Substitutions in a minibinder against a structural protein of prophage PssSM-02

The target was a structural protein of prophage PssSM-02, or possibly one domain of it.

Target sequence: MSAFYGRTAETALRLITRFGQPVTIRDIKPGEYDPETGSSGPETVTEQTAQGILLDFTGLEFQNNSLIKQGDKKLKVAAQGLEWAPDLLNKVVIQGRTWSIVPPLKEINPAGTPILYELQVRS

Starting minibinder, 69 residues: DEPFTRLIEMALNFFIYFLDSEDKEEAYEAFKRFMEEFERRAERNGISEEMVEEMEELLSEFFEEFMRR

A model of the two together, with the target as the first chain:
Amino acid sequence: MSAFYGRTAETALRLITRFGQPVTIRDIKPGEYDPETGSSGPETVTEQTAQGILLDFTGLEFQNNSLIKQGDKKLKVAAQGLEWAPDLLNKVVIQGRTWSIVPPLKEINPAGTPILYELQVRS
Amino acid sequence: DEPFTRLIEMALNFFIYFLDSEDKEEAYEAFKRFMEEFERRAERNGISEEMVEEMEELLSEFFEEFMRR
């Protein structure tokens, strides 16, 4: 079973790599607060490159979900090869444009084998 | 909406469907219907035969692996 899920993750990555596009996932950690100065040091930025497919929401999806705002996109990201799991505090850079991740964030992770992340992104 | 990007989404959703499937006879029938619909949408939207064949190879590899589990 785990070999099947691993093969599934590999196949998803191959499909998305061939037909999708590179995306950058950016983790931004705030600088440490210094109570003596009342300020924070510089932010720490960590990035990883992933493969993803950026999609519009359909008109029906807009009608059925008031949490989807004009300009939001779906982003499907291959999980294999990621250094860390994306979270709601990460940013995504696609084609030079930076997007925030908004709820929902969905992980397809059968038996502990991550295959795909499905993200709603907003710029 | 790019029709090609929607075909890729359709393929990914089909992978997800099979993660929960326990009945291989039903899965085989579902795979046949999926492939017929996939081909029909690709033709309707003018997707190149080469790209369709590449996607179908990946889908078939996945399904063969699913059937062997």

All structures here were computed, and every verdict on binding came from assessing those modelled interfaces rather than from measurement.

The starting binder met the target through its first and third helices. In helix 1, Ile8, Leu12, Phe15, Ile16 and Leu19 lay against a largely nonpolar surface. Asp1 and Arg6 hydrogen-bonded to the backbone of target Asp56, and Glu9 paired with target Lys74 and Lys76. In helix 3, Glu54 and Glu61 formed salt bridges with target Arg18 and Arg14, while Leu58 rested on target Leu15 and Phe62 on target Phe4 and Thr8. Each design was built on and compared with the template, meaning the best sequence so far, initially this one.

Design 1. The binder carrying Arg6→Ala/Phe62→His was predicted to bind far less well than the template. Ala6 lacked arginine's hydrogen bond to the backbone of target Asp56, and His62 lay against target Thr11 instead of Phe4 and Thr8. Leu12 and Leu19 also lost contacts, so the disturbance reached along helix 1.

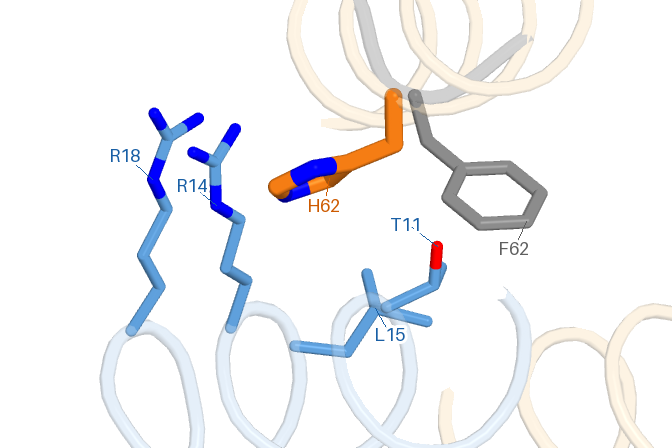
Phe62→His near target Thr11, Arg14, Leu15 and Arg18, with the old binder laid onto the new pose; old side chains are gray, new ones orange and target residues blue. Each close-up shows one of several predicted models, with close polar atoms joined by dashes; the text counts only contacts that most of the models share.

Design 2. The Phe15→Lys/Glu65→Arg mutant looked like a large step backward in predicted binding. No reliable pose emerged. Phe15 had covered target Thr11 and Ala12, and Glu65 had lain against target Arg7. Burying a lysine and bringing two arginines together could each be costly.

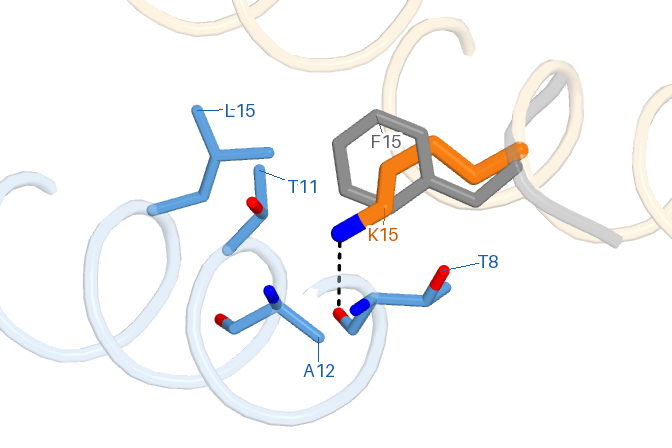
Phe15→Lys beside target Thr8, Thr11, Ala12 and Leu15.

Design 3. With Phe4→Leu/Leu12→Val, predicted affinity rose. Leu4 gave up phenylalanine's contact with target Phe19, while Val12 kept target Ile16 and exchanged Lys76 for Leu116. Asn13 gained a hydrogen bond to target Lys76, although Glu9 lost its salt bridge there. The smaller side chains may have let helix 1 settle more snugly. This design became the template.

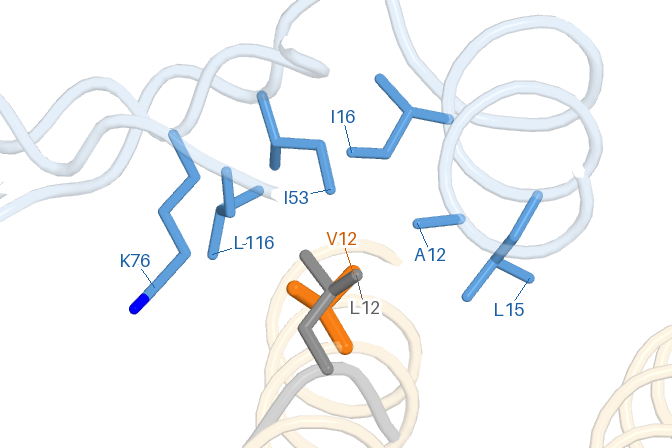
Leu12→Val among target Ala12, Leu15, Ile16, Ile53, Lys76 and Leu116.

Design 4. Carrying Glu54→Lys/Arg69→Gln, the binder fell far short of the template in modelled binding. Glu54 had paired with target Arg18 and touched Phe19, but Lys54 held neither. Gln69, at the binder's tail, still met target Phe4. Placing a positive charge near target Arg18 seemed the likelier problem.

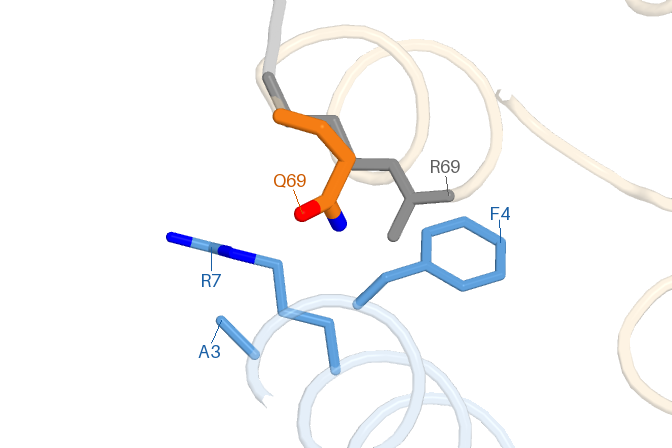
Arg69→Gln near target Ala3, Phe4 and Arg7, with the old binder laid onto the new pose.

Design 5. Phe62→Ile/Glu65→Gly appeared to be a major setback for predicted affinity. Ile62 met target Thr11 in place of Phe4 and Thr8. Gly65 only grazed target Phe4 and Arg7, losing the salt bridge that Glu65 made with that arginine in the template. Glycine may also have loosened helix 3.

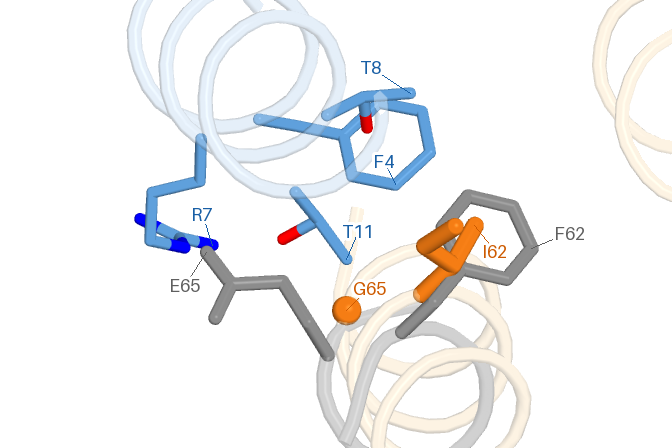
Phe62→Ile/Glu65→Gly facing target Phe4, Arg7, Thr8 and Thr11.

Design 6. Given Phe15→Val/Phe62→His, the binder was expected to gain affinity. Val15 retained target Thr11 but released Thr8 and Leu15. His62 kept target Phe4 and Thr8, added Arg7 and hydrogen-bonded to Thr11. Ala11 and Val12 now reached target Leu15, and Glu9 regained its salt bridge to target Lys76.

Histidine had fared differently in design 1, so it may have needed the room left by Val15, or the presence of Arg6. Both substitutions were carried forward in the new template.

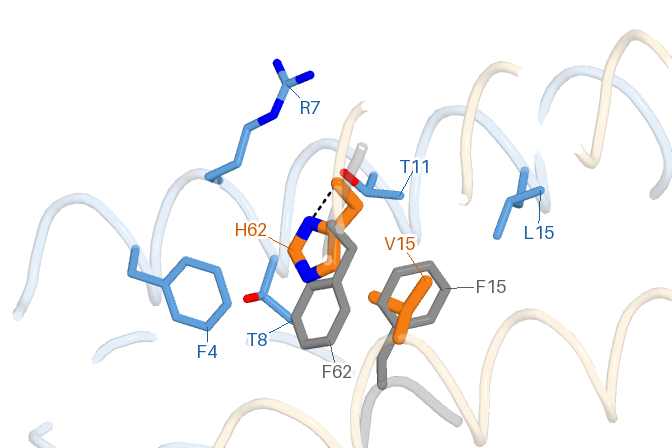
Phe15→Val/Phe62→His against target Phe4, Arg7, Thr8, Thr11 and Leu15.

Design 7. The binder with Glu54→Gln/Arg69→Lys roughly matched the template in predicted binding. Gln54 lost the salt bridge and only brushed target Arg18 and Phe19, while Lys69 stayed on target Phe4. The bridge seemed dispensable, suggesting that design 4 suffered from more than its removal. The template was kept.

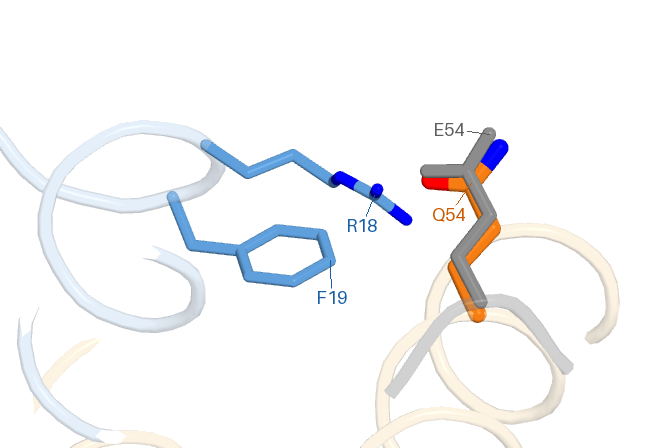
Glu54→Gln beside target Arg18 and Phe19.

Design 8. The Asp1→Ser/Ile16→Thr mutant came out as a step backward in computed affinity. Ser1 lost the contact with target Leu55 and the hydrogen bond to the Asp56 backbone. Thr16 kept target Ile108 but not Leu116, plausibly being too small and polar for that patch. The hydrogen bond from His62 to target Thr11 also disappeared.

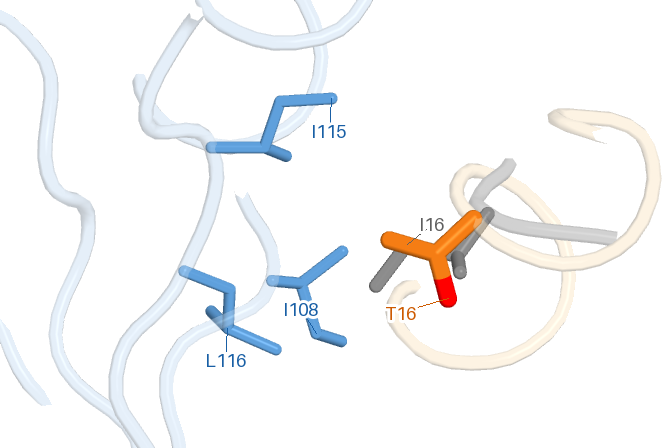
Ile16→Thr near target Ile108, Ile115 and Leu116.

Design 9. With Thr5→Ile/His62→Arg, predicted affinity dropped sharply. Ile5 lay on target Leu55 as threonine had. Arg62 traded the hydrogen bond to target Thr11 for bonds to Thr8 and the Phe4 backbone, but brought its charge close to Arg7. Leu19 lost target Tyr5, Thr8 and Pro110. Repulsion and displaced packing may have outweighed the new bonds.

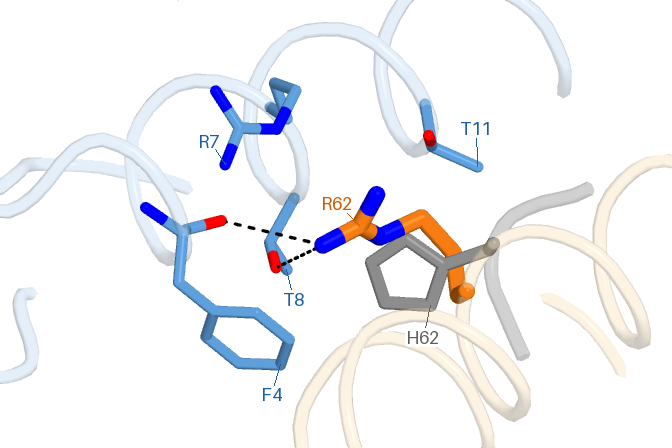
His62→Arg among target Phe4, Arg7, Thr8 and Thr11.

Design 10. Carrying Ile8→Met/Leu58→Ala, the binder performed about as well as the template in modelled binding. Met8 added target Ile16 to isoleucine's contacts with Phe19 and Ile53, and even the short Ala58 reached target Arg14 and Leu15. Either both positions were tolerant or a gain offset a loss. Neither substitution was kept.

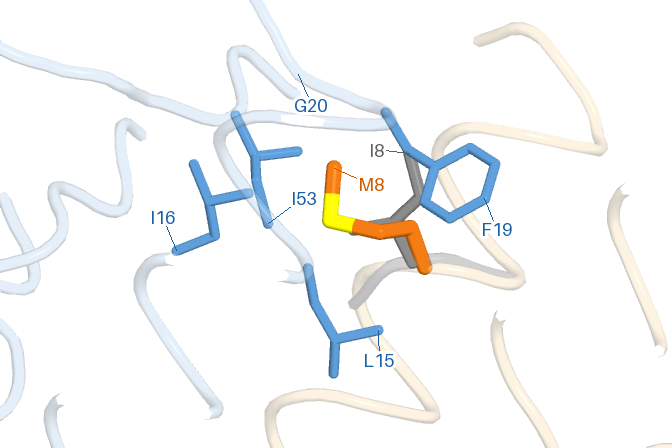
Ile8→Met near target Leu15, Ile16, Phe19, Gly20 and Ile53.

Design 11. Asp1→Leu/His62→Val looked like a severe loss for predicted binding. Leu1 let go of target Leu55 and Asp56. Val62 still touched target Thr11 but could not hydrogen-bond to it, and no longer reached Phe4, Arg7 or Thr8. Like isoleucine earlier, a branched aliphatic residue seemed a poor fit here.

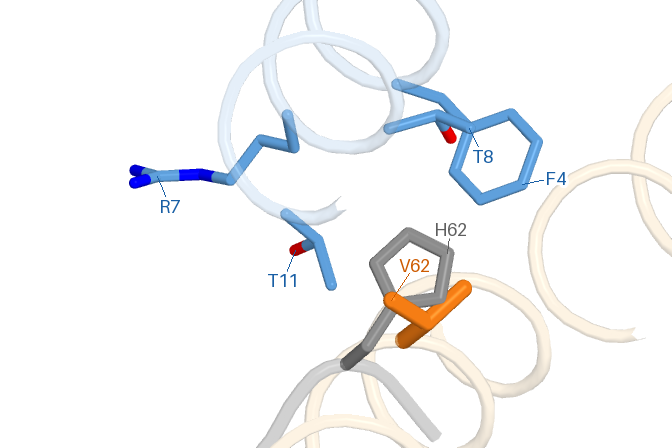
His62→Val facing target Phe4, Arg7, Thr8 and Thr11.

Design 12. Once the binder carried Glu54→Asp/Leu58→Phe, its expected affinity fell steeply. Its placement was too uncertain to assign contacts. Aspartate has less reach toward target Arg18, but design 7 had managed without that salt bridge. Crowding by Phe58 against target Arg14 and Leu15 was therefore a reasonable suspicion.

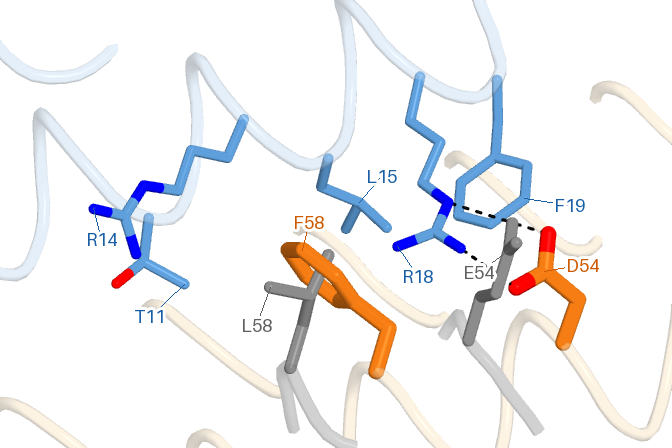
Glu54→Asp/Leu58→Phe near target Thr11, Arg14, Leu15, Arg18 and Phe19.

Design 13. The binder bearing Arg6→Val/Ala11→Val was predicted to trail the template by a wide margin. It found no dependable pose. Valine could not supply arginine's hydrogen bond to the backbone of target Asp56, echoing design 1, and Val11 may have been too bulky where alanine had met target Leu15.

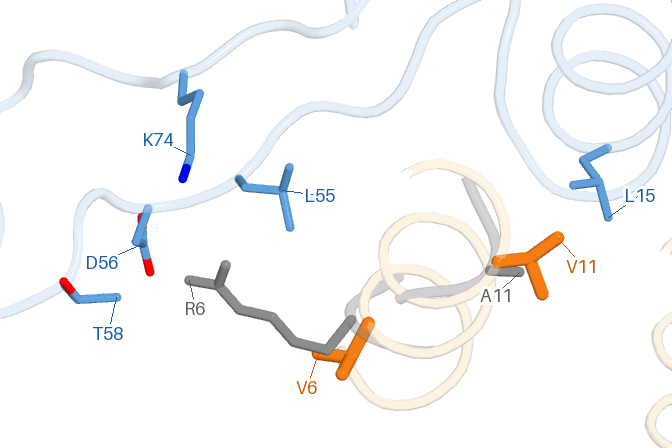
Arg6→Val/Ala11→Val laid onto the earlier design's pose, with target Leu15, Leu55, Asp56, Thr58 and Lys74.

Design 14. The Glu54→Met/Glu61→Asp mutant amounted to a draw in predicted affinity. Met54 lay along target Arg18 and Phe19, replacing a charge pair with nonpolar contact, while the shorter Asp61 lost hold of target Arg14. Giving up both salt bridges apparently cost little, and the template stayed.

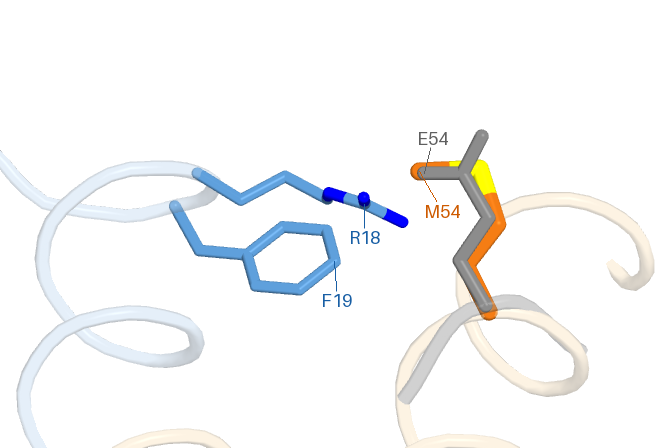
Glu54→Met beside target Arg18 and Phe19.

Design 15. With Glu61→Gln/Arg69→Tyr, computed affinity held about steady. Gln61 scarcely reached target Arg14, again suggesting that this salt bridge was optional. Tyr69 rested on target Phe4, as every residue tried there had, and its ring brought no evident advantage. The template was unchanged.

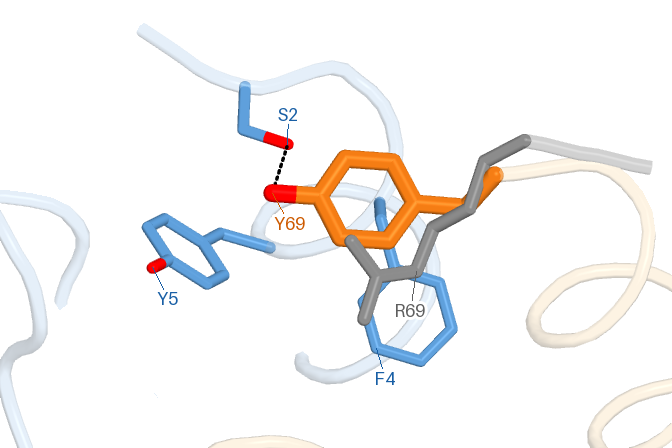
Arg69→Tyr near target Ser2, Phe4 and Tyr5.

Design 16. Carrying Thr5→Leu/Leu58→His, the binder underperformed the template in predicted binding. Leu5 stayed on target Leu55, and His58 on target Arg14 and Leu15. Elsewhere, Ala11 lost target Leu15, Ile16 lost target Leu116, and Glu61 lost its salt bridge. As with phenylalanine, a ring at position 58 may have pushed neighbouring contacts apart.

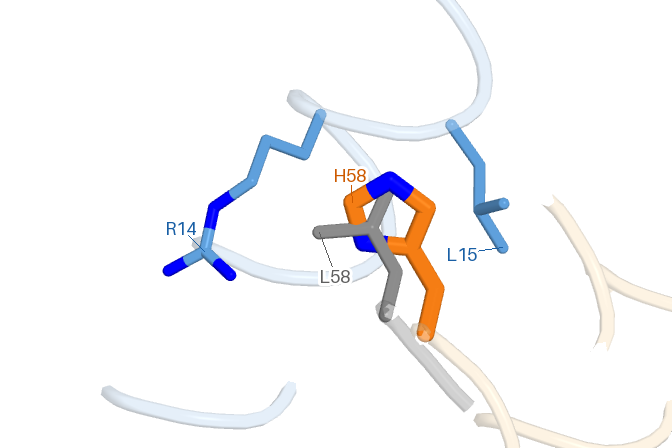
Leu58→His against target Arg14 and Leu15.

Design 17. Ile8→Thr/Leu58→Ile looked like an improvement in modelled affinity. Thr8 kept target Phe19 but released Ile53, Ile58 preserved leucine's contacts with target Arg14 and Leu15, and Leu4 came to rest on target Phe19. These modest shifts did not clearly explain the gain or show which substitution mattered. This design became the template.

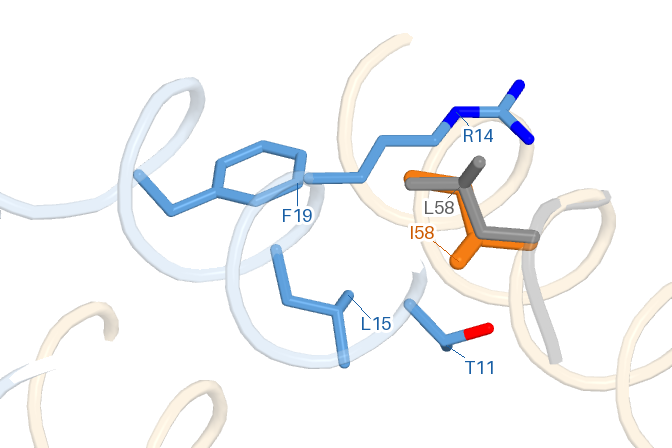
Leu58→Ile among target Thr11, Arg14, Leu15 and Phe19.

Design 18. Given Val15→Ile/Glu65→Tyr, the binder was expected to keep about the same affinity. Ile15 added target Thr8 and Ala12 to valine's contact with Thr11, and Tyr65 reached target Phe4 as well as Arg7. The broader contact brought no clear benefit, so neither substitution was adopted.

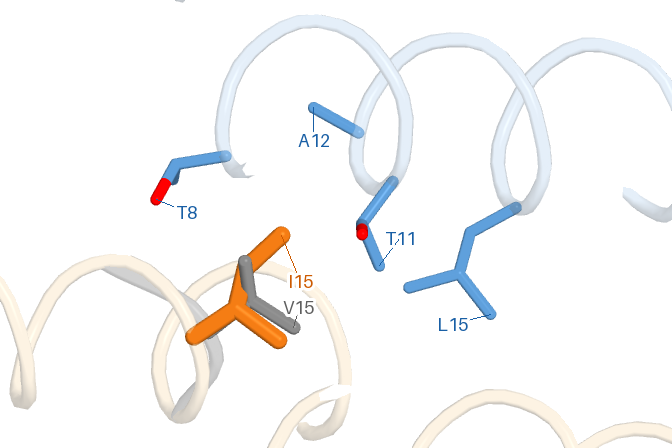
Val15→Ile beside target Thr8, Thr11, Ala12 and Leu15.

Design 17 was the best overall, carrying Phe4→Leu/Ile8→Thr/Leu12→Val/Phe15→Val/Leu58→Ile/Phe62→His. It had a confidently modelled interface and was predicted to bind far better than the start.

Final sequence: DEPLTRLTEMAVNFVIYFLDSEDKEEAYEAFKRFMEEFERRAERNGISEEMVEEMEEILSEHFEEFMRR

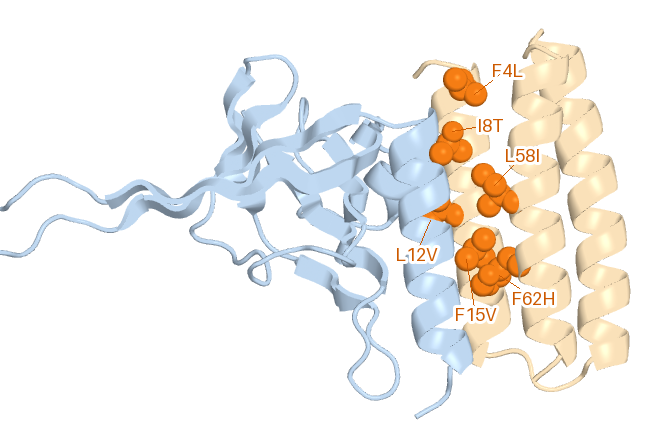
The final complex, with the target pale blue, the binder pale orange and side chains that differ from the start as orange spheres.

Because substitutions came in pairs, the preferences at single positions remain inferences. Along helix 1, the predictions favored modestly sized, mostly nonpolar side chains: Leu4 and Thr8 on target Phe19, Ala11 and Val12 on target Leu15, and valine or isoleucine at position 15 on target Thr11. The best design also retained Ile16 on target Ile108 and Leu19 against target Tyr5, Pro110 and Ile115. Its polar contacts came from Asp1 and Arg6 at the backbone of target Asp56, Glu9 at target Lys74 and Lys76, and Asn13 at target Lys76. Every design that replaced Asp1, Thr5 or Arg6 was predicted to bind less well.

On helix 3, the predictions favored an aliphatic residue at position 58, against target Arg14 and Leu15. At position 62 they favored histidine, accompanied by Val15, with its ring on target Phe4 and Thr8 and a hydrogen bond to Thr11. Positions 54, 61, 65 and 69 were more forgiving and accepted some neutral replacements.

The predictions argued against positive charge at binder positions 15, 54, 62 and 65, on or near the target's arginine-rich helix. They also disfavored rings at 58, branched aliphatic residues at 62 and glycine at 65. Overall, they favored compact side chains that fitted together, while extra bulk or extra contacts alone offered no assurance of a gain.